A lone arginine sits among the aspartates, glutamates and small helical residues of the site explored here. The target is a glyoxalase/fosfomycin resistance/dioxygenase domain-containing protein from Acidimicrobiales, and the binder is an antibody Fv. None of these designs was made or tested, so structures and binding effects alike are predictions.

Target sequence: MGDQDRPPFHLAFPCTDLDAAVAFYEGLGCEVGRRNDHAAILDFFGHQIVAHRVADLEPQRGIYPRHFGVMVAPDVLDAIEADLRQLAPDRTVRAHRFAGQPTEHDSLQSRDPSGNVLEFKSYRSMEAAYAPSEARIGDLDG

Starting design: VH: QVQLVQSGAEVKKPGASVKVSCKAFGYDFENHIMHWVRQAPGQGLEWVGWIFPKEAFINYAQKFQGRVTMTRDTSISTAYMELSRLRSDDTAVYYCARLDVYTGGMDIWGQGTMVTVSS VL: DIQMTQSPSSVSASVGDRVTIACRASESVRNYLNWYQQRPGKAPQLLIYAASNLFSGVPSRFSGSGSGTDFTLTINSLQPEDFATYYCQQSYRGIRTFGGGTKLEIK

Binder residues are marked HC (heavy chain) or LC (light chain), and unmarked residues belong to the target. Numbering runs sequentially along each chain and follows no antibody scheme. Each candidate is built on the running best, initially the starting design.

## Candidate 1: LC S91R

What would you expect LC S91R to do to binding, if anything?

Result: It is predicted to strengthen it. The serine in CDR-L3 only grazes E31, whereas arginine lies against that glutamate and forms a salt bridge. LC R96 also gains a bridge to E26. A long, positive side chain probably suits this acidic stretch, and the substitution is carried forward.

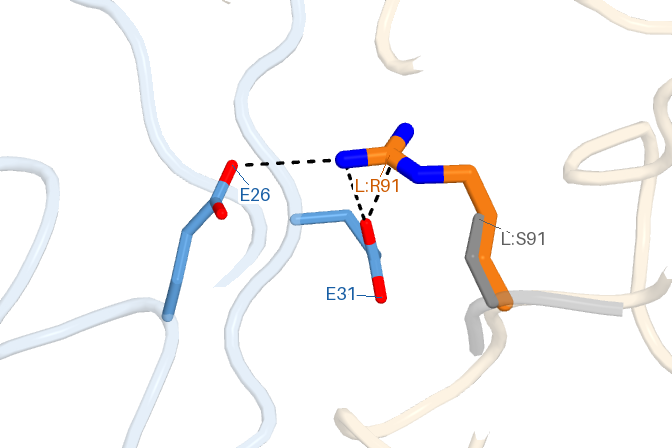
LC S91R near E26 and E31, with the old side chain in gray, the new one in orange and target residues in blue. These views use one predicted model apiece and draw its polar contacts as dashes; the discussion ignores those that don't recur across predictions.

## Candidate 2: LC Y32F

Would a colleague be justified in expecting LC Y32F to bind more poorly than the running best?

Result: No, it is predicted to bind more strongly. Removing the hydroxyl from this CDR-L1 ring ends its packing and hydrogen bond with D43. The phenylalanine stays against E31 and adds G33, while LC R91 stops packing against E31. These contacts do not readily explain the gain, but the substitution joins the running best.

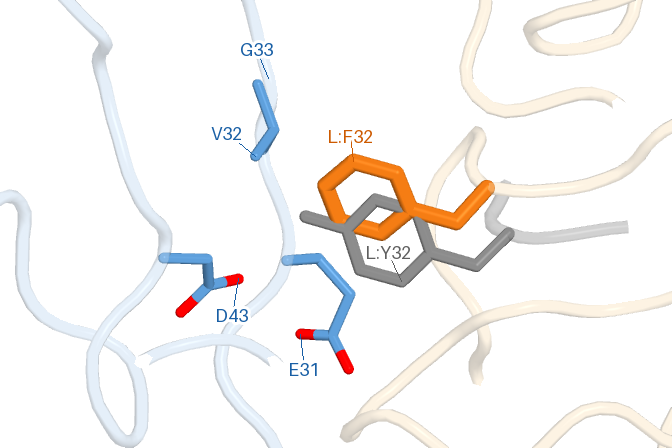
LC Y32F with target residues E31, V32, G33 and D43.

## Candidate 3: HC F57I/V101D

Does HC F57I/V101D bring about stronger predicted binding?

Result: No, modelled binding weakens sharply, and the pair is dropped. In the running best, HC F57 in CDR-H2 covers a hydrophobic patch of A23, F24, L87 and P113, and HC V101 in CDR-H3 rests against R35. The variant cannot be placed reliably, so its contacts are unknown. Isoleucine may cover the patch poorly, or aspartate may be repelled by nearby D19, and the two effects cannot be separated.

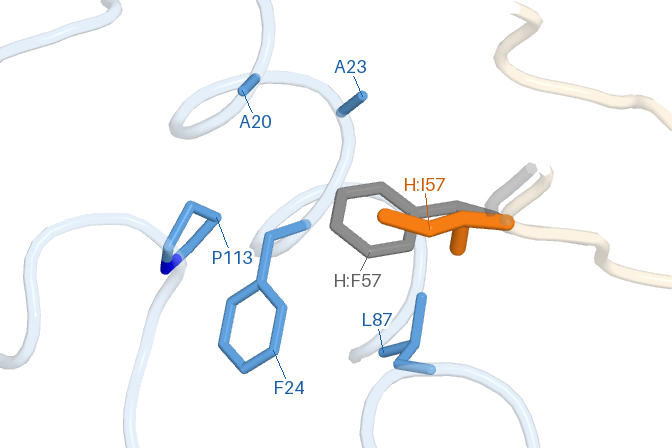
HC F57I laid onto the earlier design's pose, with A20, A23, F24, L87 and P113.

## Candidate 4: LC R91Y/Y92N

Imagine changing the running best only by LC R91Y/Y92N. How would its predicted affinity compare?

Result: Computed affinity is much lower, so neither substitution stays. LC R91 at this stage hydrogen-bonds to the backbone of V32, and LC Y92 brushes E31 and D43. Their replacements merely skim E31, and LC R96 loses its salt bridge to E26. Losing positive charge and a backbone anchor from CDR-L3 is a plausible cause, though either substitution could contribute.

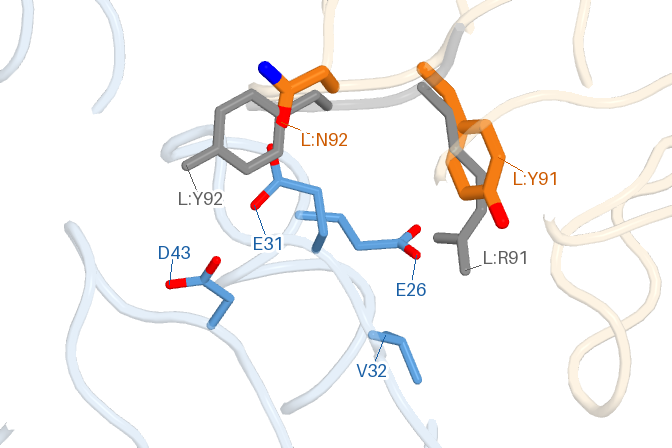
LC R91Y/Y92N with E26, E31, V32 and D43.

## Candidate 5: HC V101K/LC Y92R

With HC V101K/LC Y92R, would you expect a stronger or weaker binder?

Result: Stronger, by prediction, and both substitutions are carried forward. HC K101 keeps the valine's contact with R35 and also reaches D19 to form a salt bridge. LC R92 turns a glancing contact into packing and a salt bridge with E31, although the backbone of LC G94 loses a hydrogen bond to that residue. Both new charges meet acidic partners, which probably explains the gain, but the credit belongs to the pair.

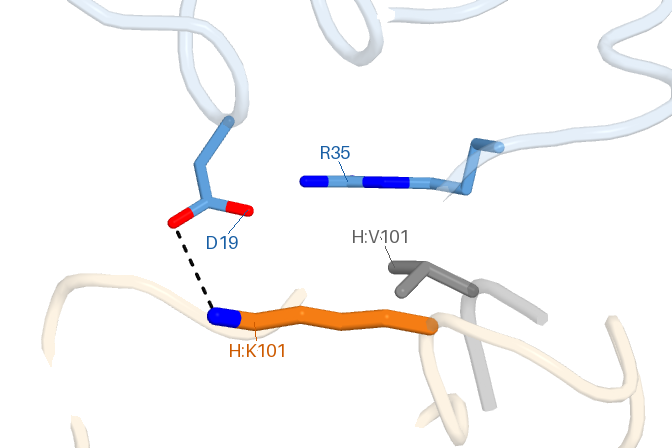
HC V101K with target residues D19 and R35.

## Candidate 6: HC I58W/Y102M

True or false: HC I58W/Y102M is predicted to bind less tightly than the running best.

Result: False; modelled binding is roughly equal. Tryptophan at HC 58 in CDR-H2 keeps the contact with Q86 and adds a backbone hydrogen bond to it. Methionine at HC 102 in CDR-H3 still lies against R35 and N36 but lacks the tyrosine's hydrogen bond to D37. Elsewhere, LC F32 picks up G33. The changes may cancel or may each be minor, and neither is kept.

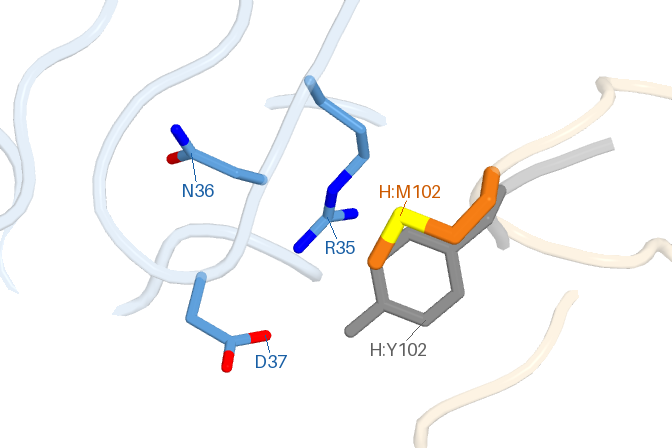
HC Y102M with R35, N36 and D37.

## Candidate 7: HC I33F/LC R92K

What effect, if any, would you expect HC I33F/LC R92K to have on binding?

Result: Probably none, according to the prediction. In CDR-H1, HC I33 touches A23, and the larger phenylalanine extends to V22 and E26 as well. LC K92 remains against E31 but loses the arginine's salt bridge. Extra packing might offset the lost bridge, or neither may matter much. The running best stands.

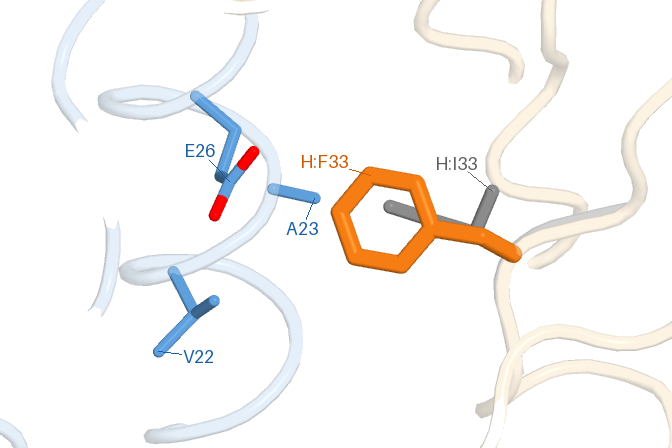
HC I33F with V22, A23 and E26.

## Candidate 8: LC R30M

A colleague expects LC R30M to bind more poorly. Do you agree?

Result: Predicted binding is comparable. The CDR-L1 arginine forms a salt bridge with D43, which the neutral methionine hardly reaches. That bridge seems to add little, perhaps because pairing two charges only just repays the cost of pulling them from water. The arginine stays.

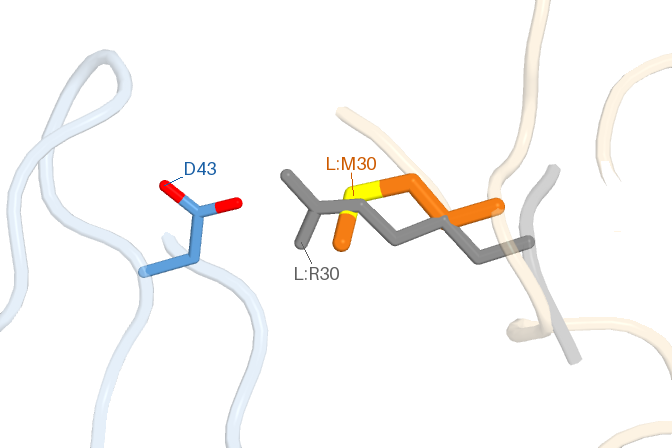
LC R30M with target residue D43.

## Candidate 9: HC W50Y/E55F

Does HC W50Y/E55F improve on the predicted binding of the running best?

Result: No, computed binding is far weaker, and both CDR-H2 substitutions are discarded. HC W50 lies over E26 and G27, where glycine's lack of a side chain lets a broad ring approach the helix. HC E55 sits near the like-charged D17, so removing its charge looks attractive. The variant has no dependable bound structure, however. A smaller ring at HC 50 or added bulk at HC 55 could be responsible.

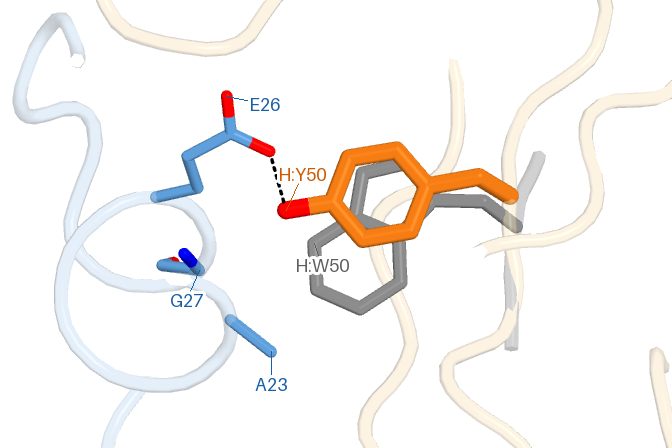
HC W50Y with A23, E26 and G27.

## Candidate 10: LC F32Y

Suppose the only change is LC F32Y, restoring the starting tyrosine. How would predicted affinity compare?

Result: Modelled affinity is roughly unchanged. Both rings rest against E31, and the tyrosine does not recover its old hydrogen bond to D43. Phenylalanine is retained, but its advantage in candidate 2 apparently depends on the surrounding residues, which have since changed.

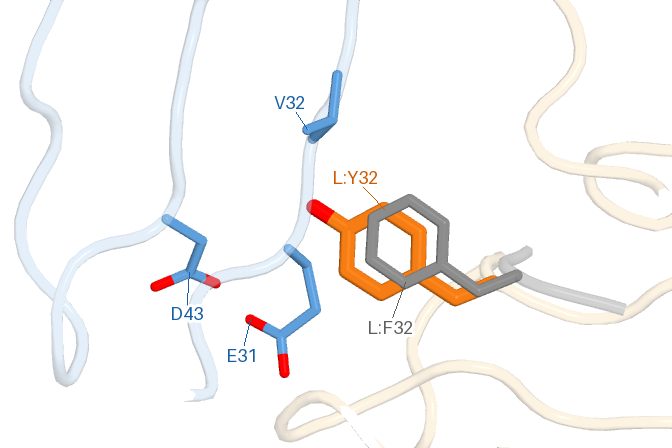
LC F32Y with E31, V32 and D43.

## Candidate 11: HC F52K

Would you predict a stronger or weaker binder from HC F52K?

Result: Much weaker in the prediction, so it is set aside. The CDR-H2 phenylalanine spans D19, A20 and A23 on the helix. Lysine keeps D19 and A23 but forms no salt bridge, and A20 now meets HC E55 instead. The small alanines probably offer a flat, nonpolar surface that suits a ring better than a flexible, charged chain.

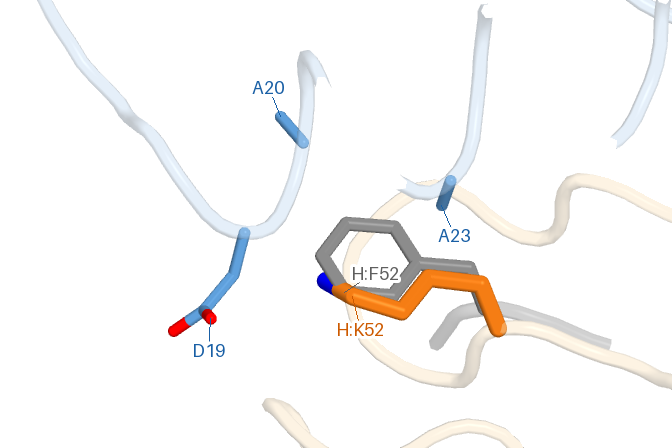
HC F52K with D19, A20 and A23.

## Candidate 12: HC F52N

True or false: HC F52N should bind less tightly than the running best.

Result: True, it is predicted to bind far less tightly. Asparagine replaces the ring covering D19, A20 and A23 with a short polar group, and no trustworthy placement emerges for the variant. Since charged and neutral polar replacements both fare badly, the likely common cause is lost hydrophobic coverage. HC F52 stays.

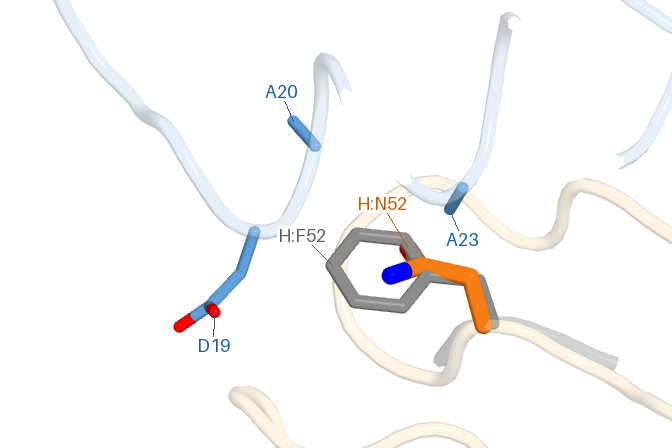
HC F52N with D19, A20 and A23.

## Candidate 13: HC K101Q

How, if at all, would you expect HC K101Q to change binding?

Result: It is predicted to weaken it. Lysine lies along D19 and R35 and makes a salt bridge with D19, while glutamine has only marginal contact with either. A long polar side chain appears insufficient here without the charge, and lysine is kept.

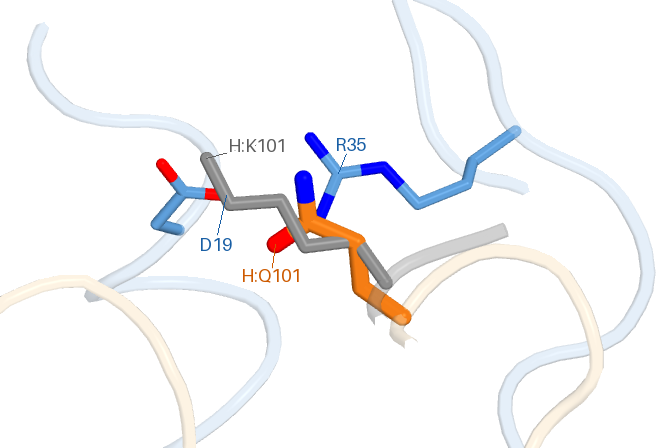
HC K101Q with D19 and R35.

## Candidate 14: LC R96Y

Is LC R96Y predicted to bind more poorly, as a colleague might suspect?

Result: No, computed binding is comparable. This CDR-L3 arginine formed a salt bridge with E26 earlier, but in the running best it only grazes that residue, as does tyrosine. There seems to be little left to lose, and the substitution is not adopted.

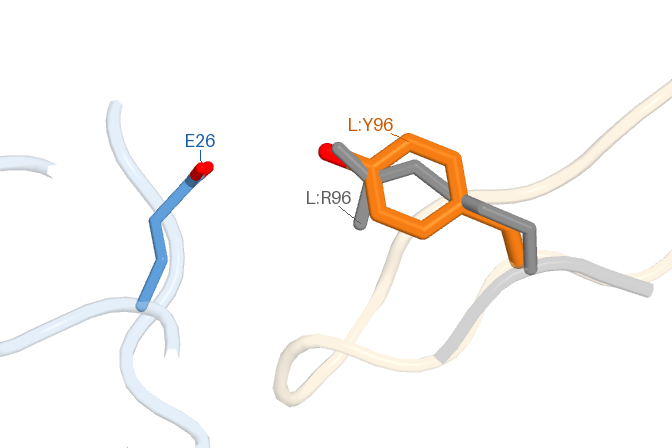
LC R96Y with target residue E26.

## Candidate 15: HC K101H

Does HC K101H lead to stronger modelled binding?

Result: No, predicted binding weakens. Histidine keeps the contact with R35 but gives up both the packing and the salt bridge with D19. LC R92 gains a bridge to D43, apparently too little to compensate. Histidine is shorter than lysine and mostly neutral, so this result, like the glutamine one, suggests that pairing with D19 matters. Lysine remains.

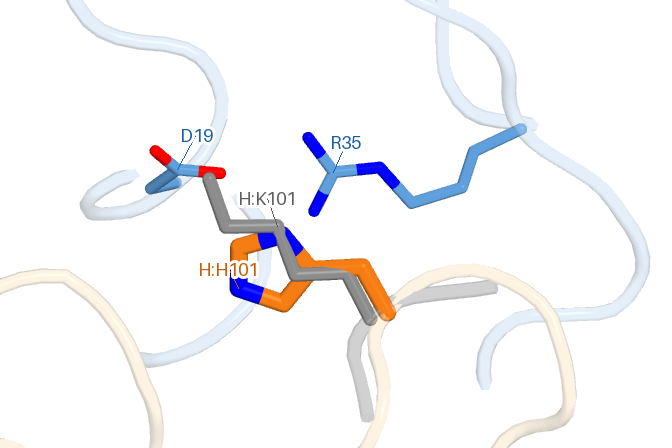
HC K101H with D19 and R35.

## Candidate 16: HC I58T

Picture the running best with just HC I58T added. Where would its predicted affinity fall?

Result: Computed affinity is about the same. Isoleucine leans on Q86, and threonine hydrogen-bonds to it instead. Glutamine offers both methylene groups and a polar amide, so either kind of contact may serve. The running best is unchanged.

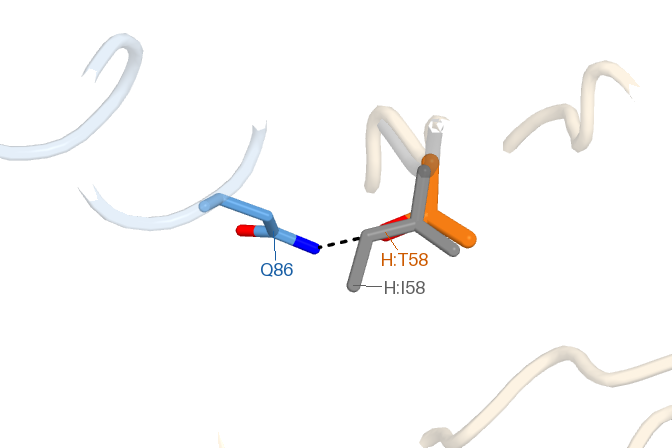
HC I58T with target residue Q86.

## Candidate 17: HC I33S

If HC I33S were made, would you expect a stronger or weaker binder?

Result: Neither; predicted binding is comparable to before. The smaller serine retains only a trace of the isoleucine's contact with A23, and HC Y102 no longer rests against R35. Those contacts appear to contribute little, and the substitution is not carried forward.

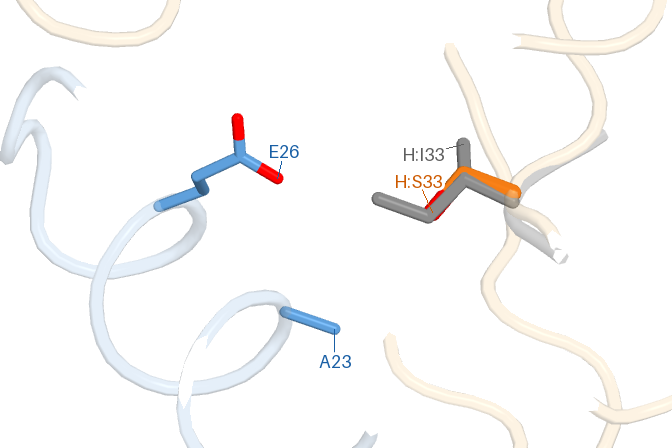
HC I33S with A23 and E26.

## The overall best

Candidate 5 is the best of the series, carrying HC V101K and LC Y32F/S91R/Y92R. It is predicted to bind far better than the starting design, and its interface is modelled with confidence.

Final design: VH: QVQLVQSGAEVKKPGASVKVSCKAFGYDFENHIMHWVRQAPGQGLEWVGWIFPKEAFINYAQKFQGRVTMTRDTSISTAYMELSRLRSDDTAVYYCARLDKYTGGMDIWGQGTMVTVSS VL: DIQMTQSPSSVSASVGDRVTIACRASESVRNFLNWYQQRPGKAPQLLIYAASNLFSGVPSRFSGSGSGTDFTLTINSLQPEDFATYYCQQRRRGIRTFGGGTKLEIK

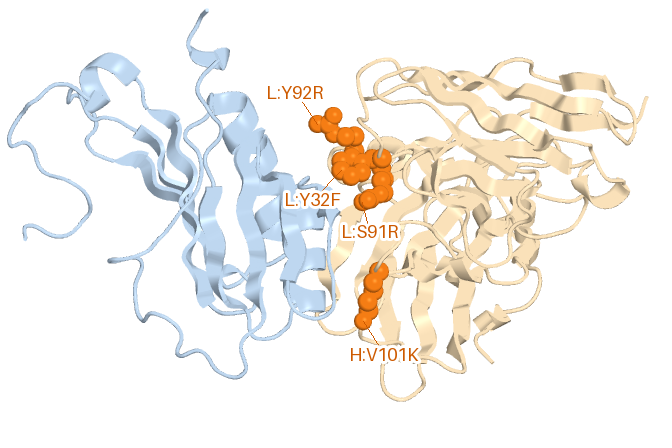
The whole final complex, with the target in pale blue, the binder in pale orange and side chains that differ from the start as orange spheres.

## What this target wants

The predictions favor aromatic coverage of the helix from D19 to G27. The clearest case is phenylalanine at HC 52, where lysine and asparagine are both very costly. HC W50 over G27 and HC F57 on the hydrophobic patch also look worth preserving, although each is changed only as part of a pair.

They also favor long, positive side chains at particular spots: lysine at HC 101 for D19, and arginine at LC 91 by E31 and V32. Arginine at LC 92 fits that pattern, but its own contribution is not isolated. At LC 32, phenylalanine does at least as well as tyrosine. HC 33, HC 58, LC 30 and LC 96 tolerate the replacements tried.

The predictions argue against polar replacements at HC 52, even with an aspartate close by, and against giving up the charge at HC 101 or, less certainly, LC 91. On this acidic site, positive charge appears to help where it reaches a partner and leaves the aromatic contacts intact.